A phenylalanine, its flat ring set on a beta strand between a valine and a glutamate, is the landmark of the site explored here. It belongs to the target, a bacterial VOC domain-containing protein, and the binder is a nanobody of 123 residues.

The target sequence is MTSDTPSRLRLGRIAATLGVSDIERSHALYRDIFGLEKVFENGDPVGFMILKKDEAELHLTLQKGYRAPSFNQAHMMVSDADAACRACERHGLRIVKRLQNKDYGLRAFVFADPDGNRIDVAEAI

The starting nanobody is EVQLVESGGGVVQPGGSLRLSCAASGFTFSSYSMYWYRQAAGIERELIAAIATSGSTYYVDSVKGRFTISRDNSENTMYLQMNSLRAEDTGLYYCARPKSKDDPNPFIAEPIWGQGTLVTVSS

Every structure and binding effect here is computed rather than measured. Residues are numbered sequentially along each chain, without an antibody numbering scheme, which makes that phenylalanine the target's F40. Each candidate adds mutations to the best nanobody so far, the incumbent. The first incumbent is the starting design, which cannot be placed on the target with any confidence.

Say we put S56T into the binder's CDR2 loop. Does binding gain, lose or stay level? The prediction is a loss. Threonine keeps serine's hydroxyl and adds a methyl group, but neither version settles on the target, so there are no contacts to explain the drop.

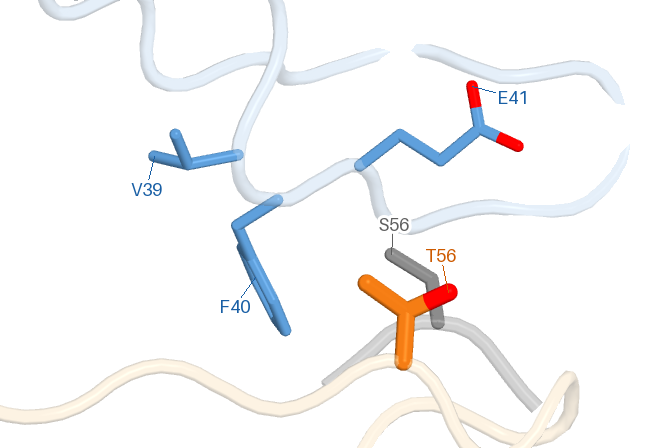
S56T is shown with the old side chain in gray, the new one in orange, and target residues V39, F40 and E41 in blue. In every panel, a dashed line is a polar contact in that particular model; the text counts only contacts that most of the models share.

Suppose someone claims that S56N in CDR2, with N105Q in CDR3, impairs recognition of the target. True? True, according to the prediction. One mutation introduces an amide and the other lengthens an amide side chain. With no reliable placement before or after, the cause stays open.

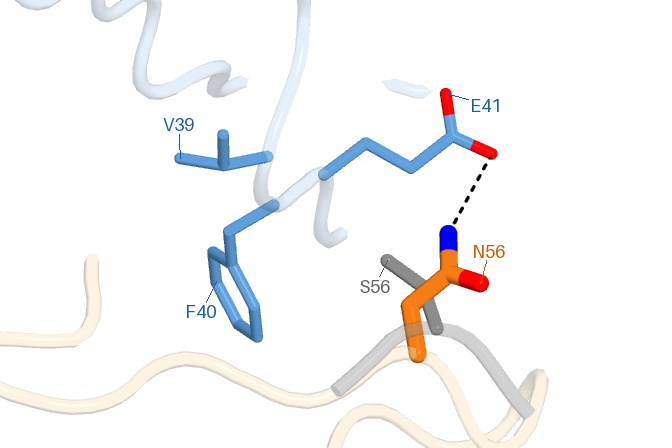
S56N is shown with target residues V39, F40 and E41.

Is a candidate with T57Y in CDR2 and F107L in CDR3 worth synthesizing for tighter binding? No, it is expected to bind worse. The binder gains an aromatic ring in one loop and loses one in another. It still has no definite seat on the target, and the two effects cannot be separated.

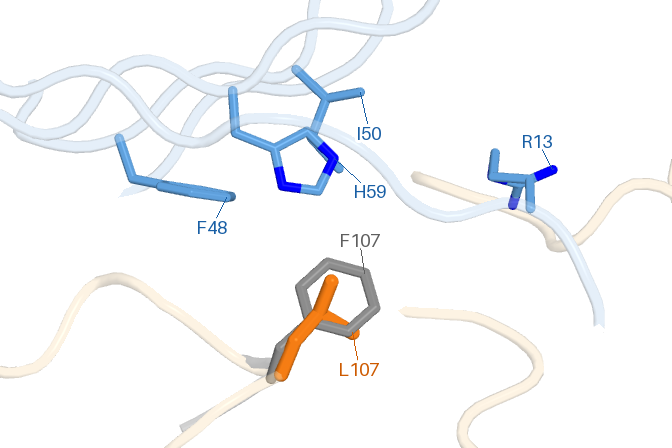
F107L is shown with target residues R13, F48, I50 and H59.

Our budget covers only candidates that improve binding. Does Y58G qualify? It doesn't; predicted binding goes down. Glycine removes a large CDR2 side chain and loosens the backbone. Either could matter, but there are no trustworthy contacts to consult. The starting design remains the incumbent.

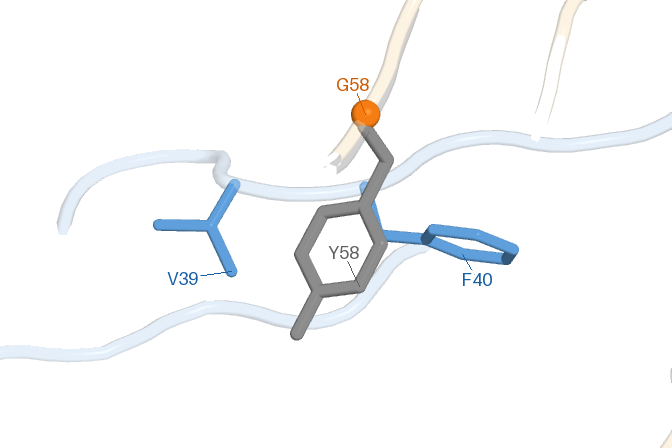
Y58G is shown with target residues V39 and F40, the old binder laid onto the new pose.

Imagine P104V in CDR3. Is that a gain, a loss or no real change? It is a predicted gain, and this candidate becomes the incumbent. The nanobody now takes up a definite position, with V104 making a backbone hydrogen bond to the target's N42 and resting against N42, G43, G47 and F48. Proline restricts the backbone and has no amide hydrogen to donate, so replacing it may let the loop fit this stretch of the target.

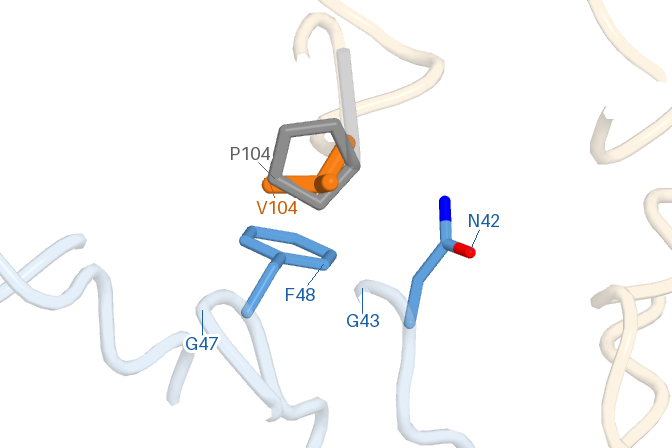
P104V is shown with target residues N42, G43, G47 and F48.

Is it true that Y58R would impair recognition? Yes, modelled recognition suffers. In the incumbent, Y58 hydrogen-bonds to the target's R13 and lies against its F40 and I50. With arginine there, the binder's placement becomes uncertain. A positive charge plausibly sits badly beside another arginine, and a flexible chain may cover the hydrophobic pair less well than a ring.

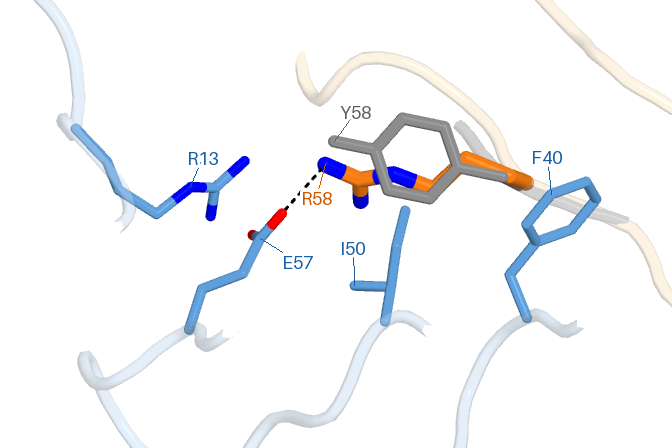
Y58R is shown with target residues R13, F40, I50 and E57.

Would S33A, in CDR1, be worth making if the goal is tighter binding? Probably not; computed binding looks about the same. Serine only grazes the target's N42, and so does alanine, which suggests that the hydroxyl contributes little. The incumbent stays.

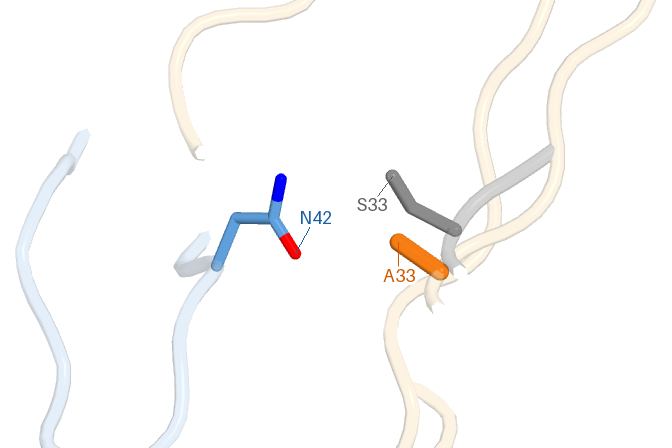
S33A is shown with target residue N42.

If we can pay only for improvements, does Y58W make the cut? It does; predicted binding goes up, and W58 joins V104 in the incumbent. Tryptophan gives up tyrosine's hydrogen bond to the target's R13 but stays against F40 and I50. Since glycine and arginine both fare worse than tyrosine, a broad aromatic face over this hydrophobic patch seems to matter more than the hydrogen bond.

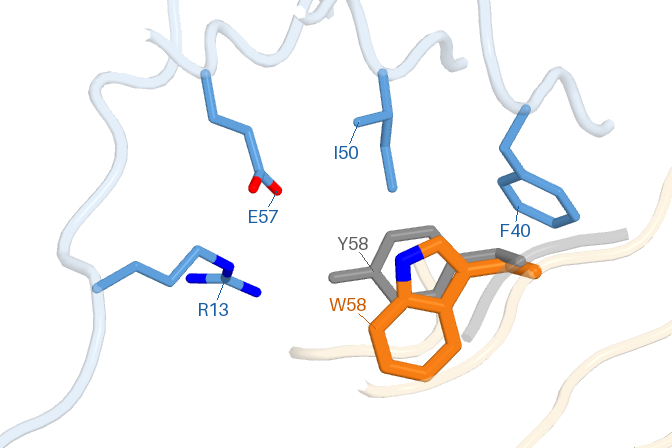
Y58W is shown with target residues R13, F40, I50 and E57.

Say we engineer both V104Y and F107T into CDR3. Which way does binding move, if at all? It is predicted to fall steeply. The incumbent's V104 fits against the target's N42, G43, G47 and F48, while its F107 covers the target's F48, I50 and H59. The candidate has no dependable placement. Tyrosine may be too bulky for the first spot, or threonine too small and polar for the second, or both.

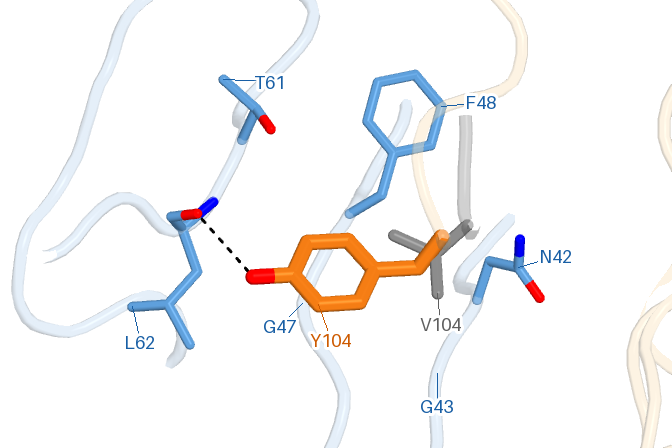
V104Y is shown with target residues N42, G43, G47 and F48.

Consider the claim that T53S and S56W in CDR2, together with N105D and P111V in CDR3, impair recognition. Does it hold? No, recognition is predicted to improve, and all four pass into the incumbent.

The binder's S56 touched the target's F40 and hydrogen-bonded to the backbone of E41. W56 stretches along K38, V39, F40 and E41, with a hydrogen bond to E41. Binder position 53, previously without steady contact, now brushes the target's N42. Position 105 stays against the target's F48, and position 111 makes no lasting contact either way. Elsewhere, a salt bridge between the binder's D61 and the target's K52 disappears. Tryptophan's wider coverage of the strand is a plausible contributor, but this candidate cannot assign the gain to any one mutation.

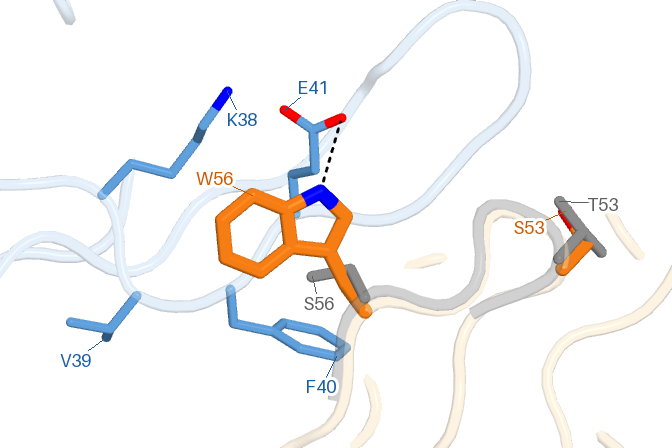
S56W and T53S are shown with target residues K38, V39, F40 and E41.

Is S33A combined with V104T worth synthesizing? Likely so: it is expected to bind more tightly, and both mutations are carried forward. The binder's A33 only skims the target's N42, as serine did. T104 keeps the backbone hydrogen bond to N42 and the contacts with N42, G43 and G47. It no longer touches the target's F48, but adds a hydrogen bond to the backbone of G47. Meanwhile, the binder's W56 loses its hydrogen bond to the target's E41.

Because S33A alone makes little difference in an earlier incumbent, V104T is the likelier source of the gain. Threonine has nearly valine's shape, with a hydroxyl that should suit the accessible backbone around the target's glycines.

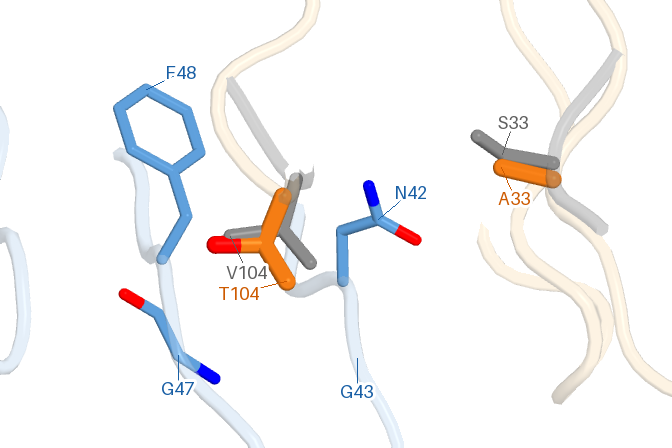
V104T and S33A are shown with target residues N42, G43, G47 and F48.

With funds for better binders only, should we order S54Q in CDR2 plus D105G in CDR3? No; predicted binding drops sharply. The incumbent's S54 makes only glancing contact with the target's E41, and its D105 leans on the target's F48. After the mutations, the nanobody can no longer be placed reliably. Glycine may cost that contact and slacken the loop, though the longer glutamine could also be responsible.

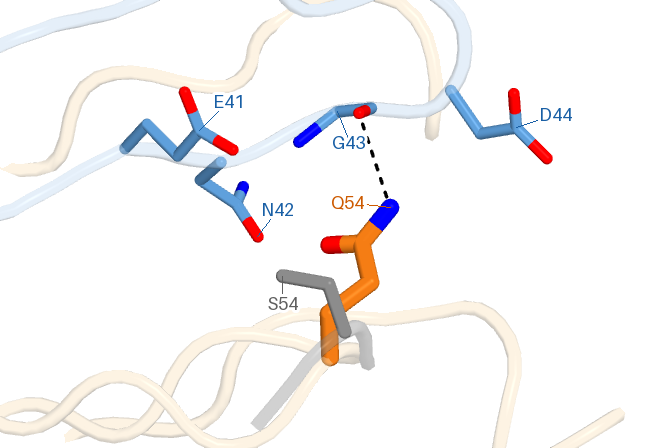
S54Q is shown with target residues E41, N42, G43 and D44.

Picture D105R and F107G together in CDR3. Gain, loss or no real change? The prediction is a large loss. Both original residues touch the target's F48, with F107 also reaching I50 and H59, and without them no clear binding arrangement emerges. Removing the phenyl ring probably leaves hydrophobic surface uncovered, but the charge reversal at binder position 105 may share the blame.

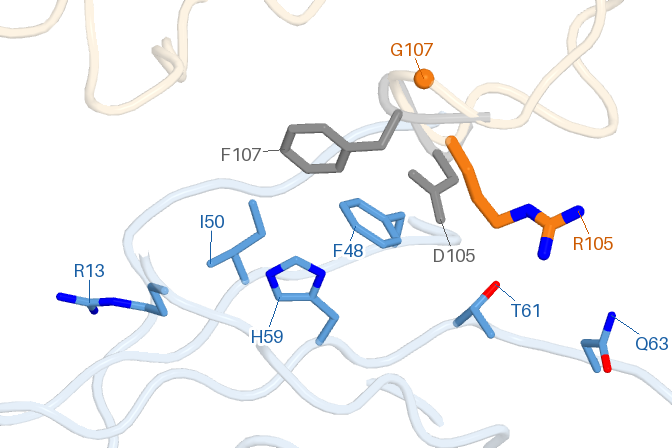
F107G and D105R are shown with target residues R13, F48, I50 and H59.

Would it be fair to say that D102E with T104F, both in CDR3, impairs recognition? It would; computed binding weakens. Binder position 102 has no steady contact with either side chain. F104 retains the backbone hydrogen bond to the target's N42 and still meets G43 and G47, but it loses the packing against N42 and the hydrogen bond to G47. Those changes point toward the ring as the problem, although D102E is not tested separately.

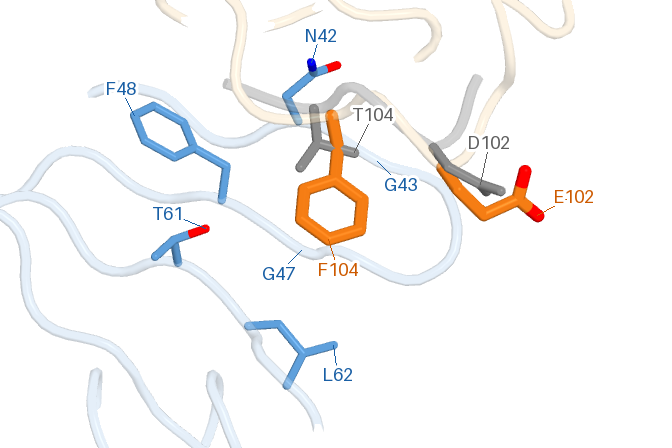
T104F and D102E are shown with target residues N42, G43, G47 and F48.

For tighter binding, is there a case for making T57I in CDR2 with D105F in CDR3? No, this candidate is predicted to bind far worse. The incumbent's T57 lightly touches the target's V39 and F40, and its D105 rests on the target's F48. Greasier side chains might seem natural partners for these residues, yet the binder loses its defined position. The contacts do not explain why.

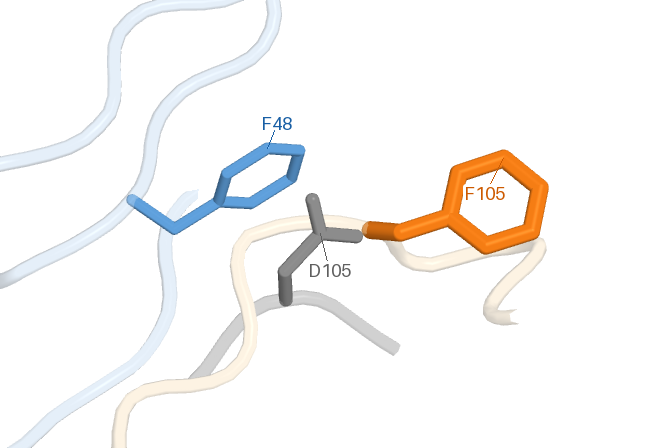
D105F is shown with target residue F48.

Does T104I earn a place in a budget reserved for gains? It doesn't; modelled binding declines. Isoleucine keeps the backbone hydrogen bond to the target's N42, packs against N42, G43 and G47, and even restores contact with F48. What it lacks is the hydrogen bond to G47. This single mutation suggests that a small side chain with a hydroxyl is worth more here than extra hydrophobic contact.

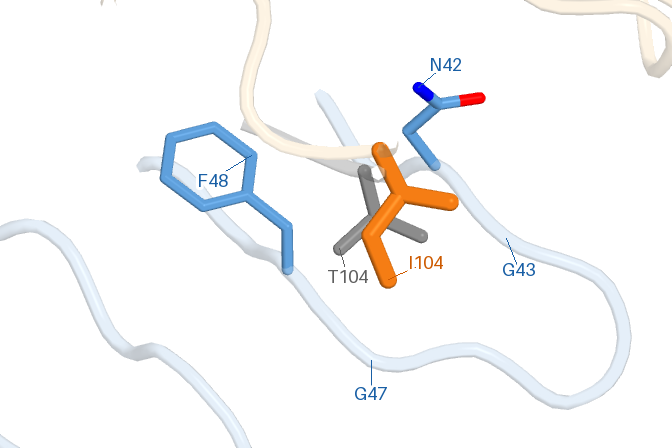
T104I is shown with target residues N42, G43, G47 and F48.

Someone asserts that W56D in CDR2 would impair recognition. True? True, as predicted binding falls. Tryptophan spans the target's K38, V39, F40 and E41, whereas aspartate touches F40 and hydrogen-bonds to the backbone of E41, much as serine did. Since only this position changes, the result supports a contribution from tryptophan itself, probably through its coverage of the strand. A negative charge near E41 may add to the cost.

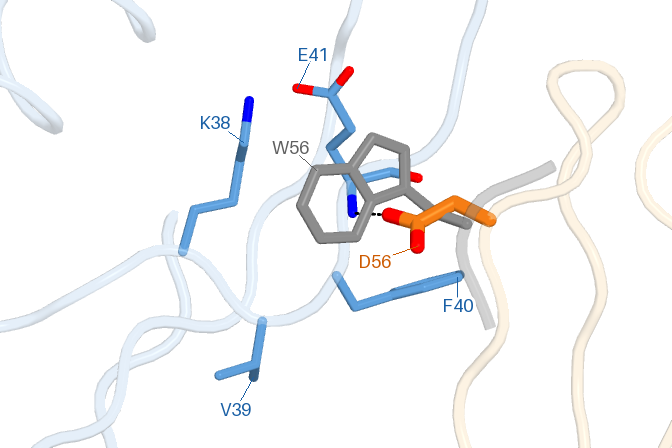
W56D is shown with target residues K38, V39, F40 and E41.

The best design overall is therefore the incumbent carrying S33A, T53S, S56W, Y58W, P104T, N105D and P111V. It is predicted to bind far better than the starting nanobody, though confidence in its modelled interface is only moderate.

Its sequence is EVQLVESGGGVVQPGGSLRLSCAASGFTFSSYAMYWYRQAAGIERELIAAIASSGWTWYVDSVKGRFTISRDNSENTMYLQMNSLRAEDTGLYYCARPKSKDDTDPFIAEVIWGQGTLVTVSS

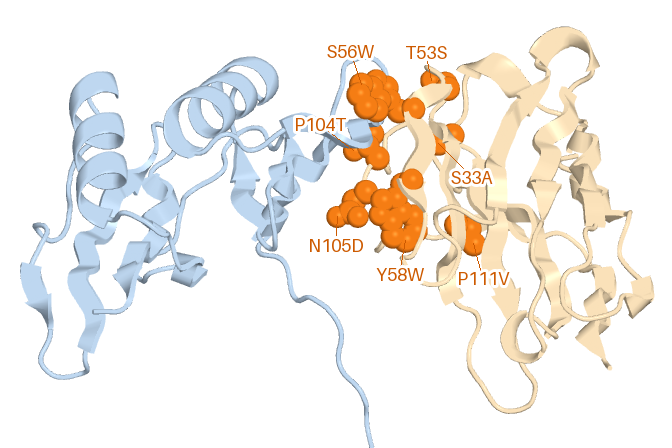
The whole final complex is shown with the target in pale blue, the binder in pale orange, and the side chains that differ from the start as orange spheres.

For this target, the predictions favor aromatic cover over the strands and a small polar residue beside the glycines. In the binder's CDR2, that means tryptophan at 56, lying along the target's K38 to E41, and tryptophan at 58, over its F40 and I50. In CDR3, it means threonine at 104, hydrogen-bonded to the target's N42 and G47. The binder's D105 and F107, both against the target's F48, also look worth keeping, though they are only ever changed alongside other positions. Its A50, A52 and P106 complete the packing but are untested, as is its framework K64, which sits near the like charge of the target's K52.

The predictions disfavor glycine or arginine at binder position 58, threonine or aspartate at 56, and proline or isoleucine at 104. Paired mutations also caution against aromatic rings at 104 and against removing the ring at 107. Added bulk appears to pay where it lies along the target's strands, while near the target's glycines a compact side chain that can hydrogen-bond is expected to serve better.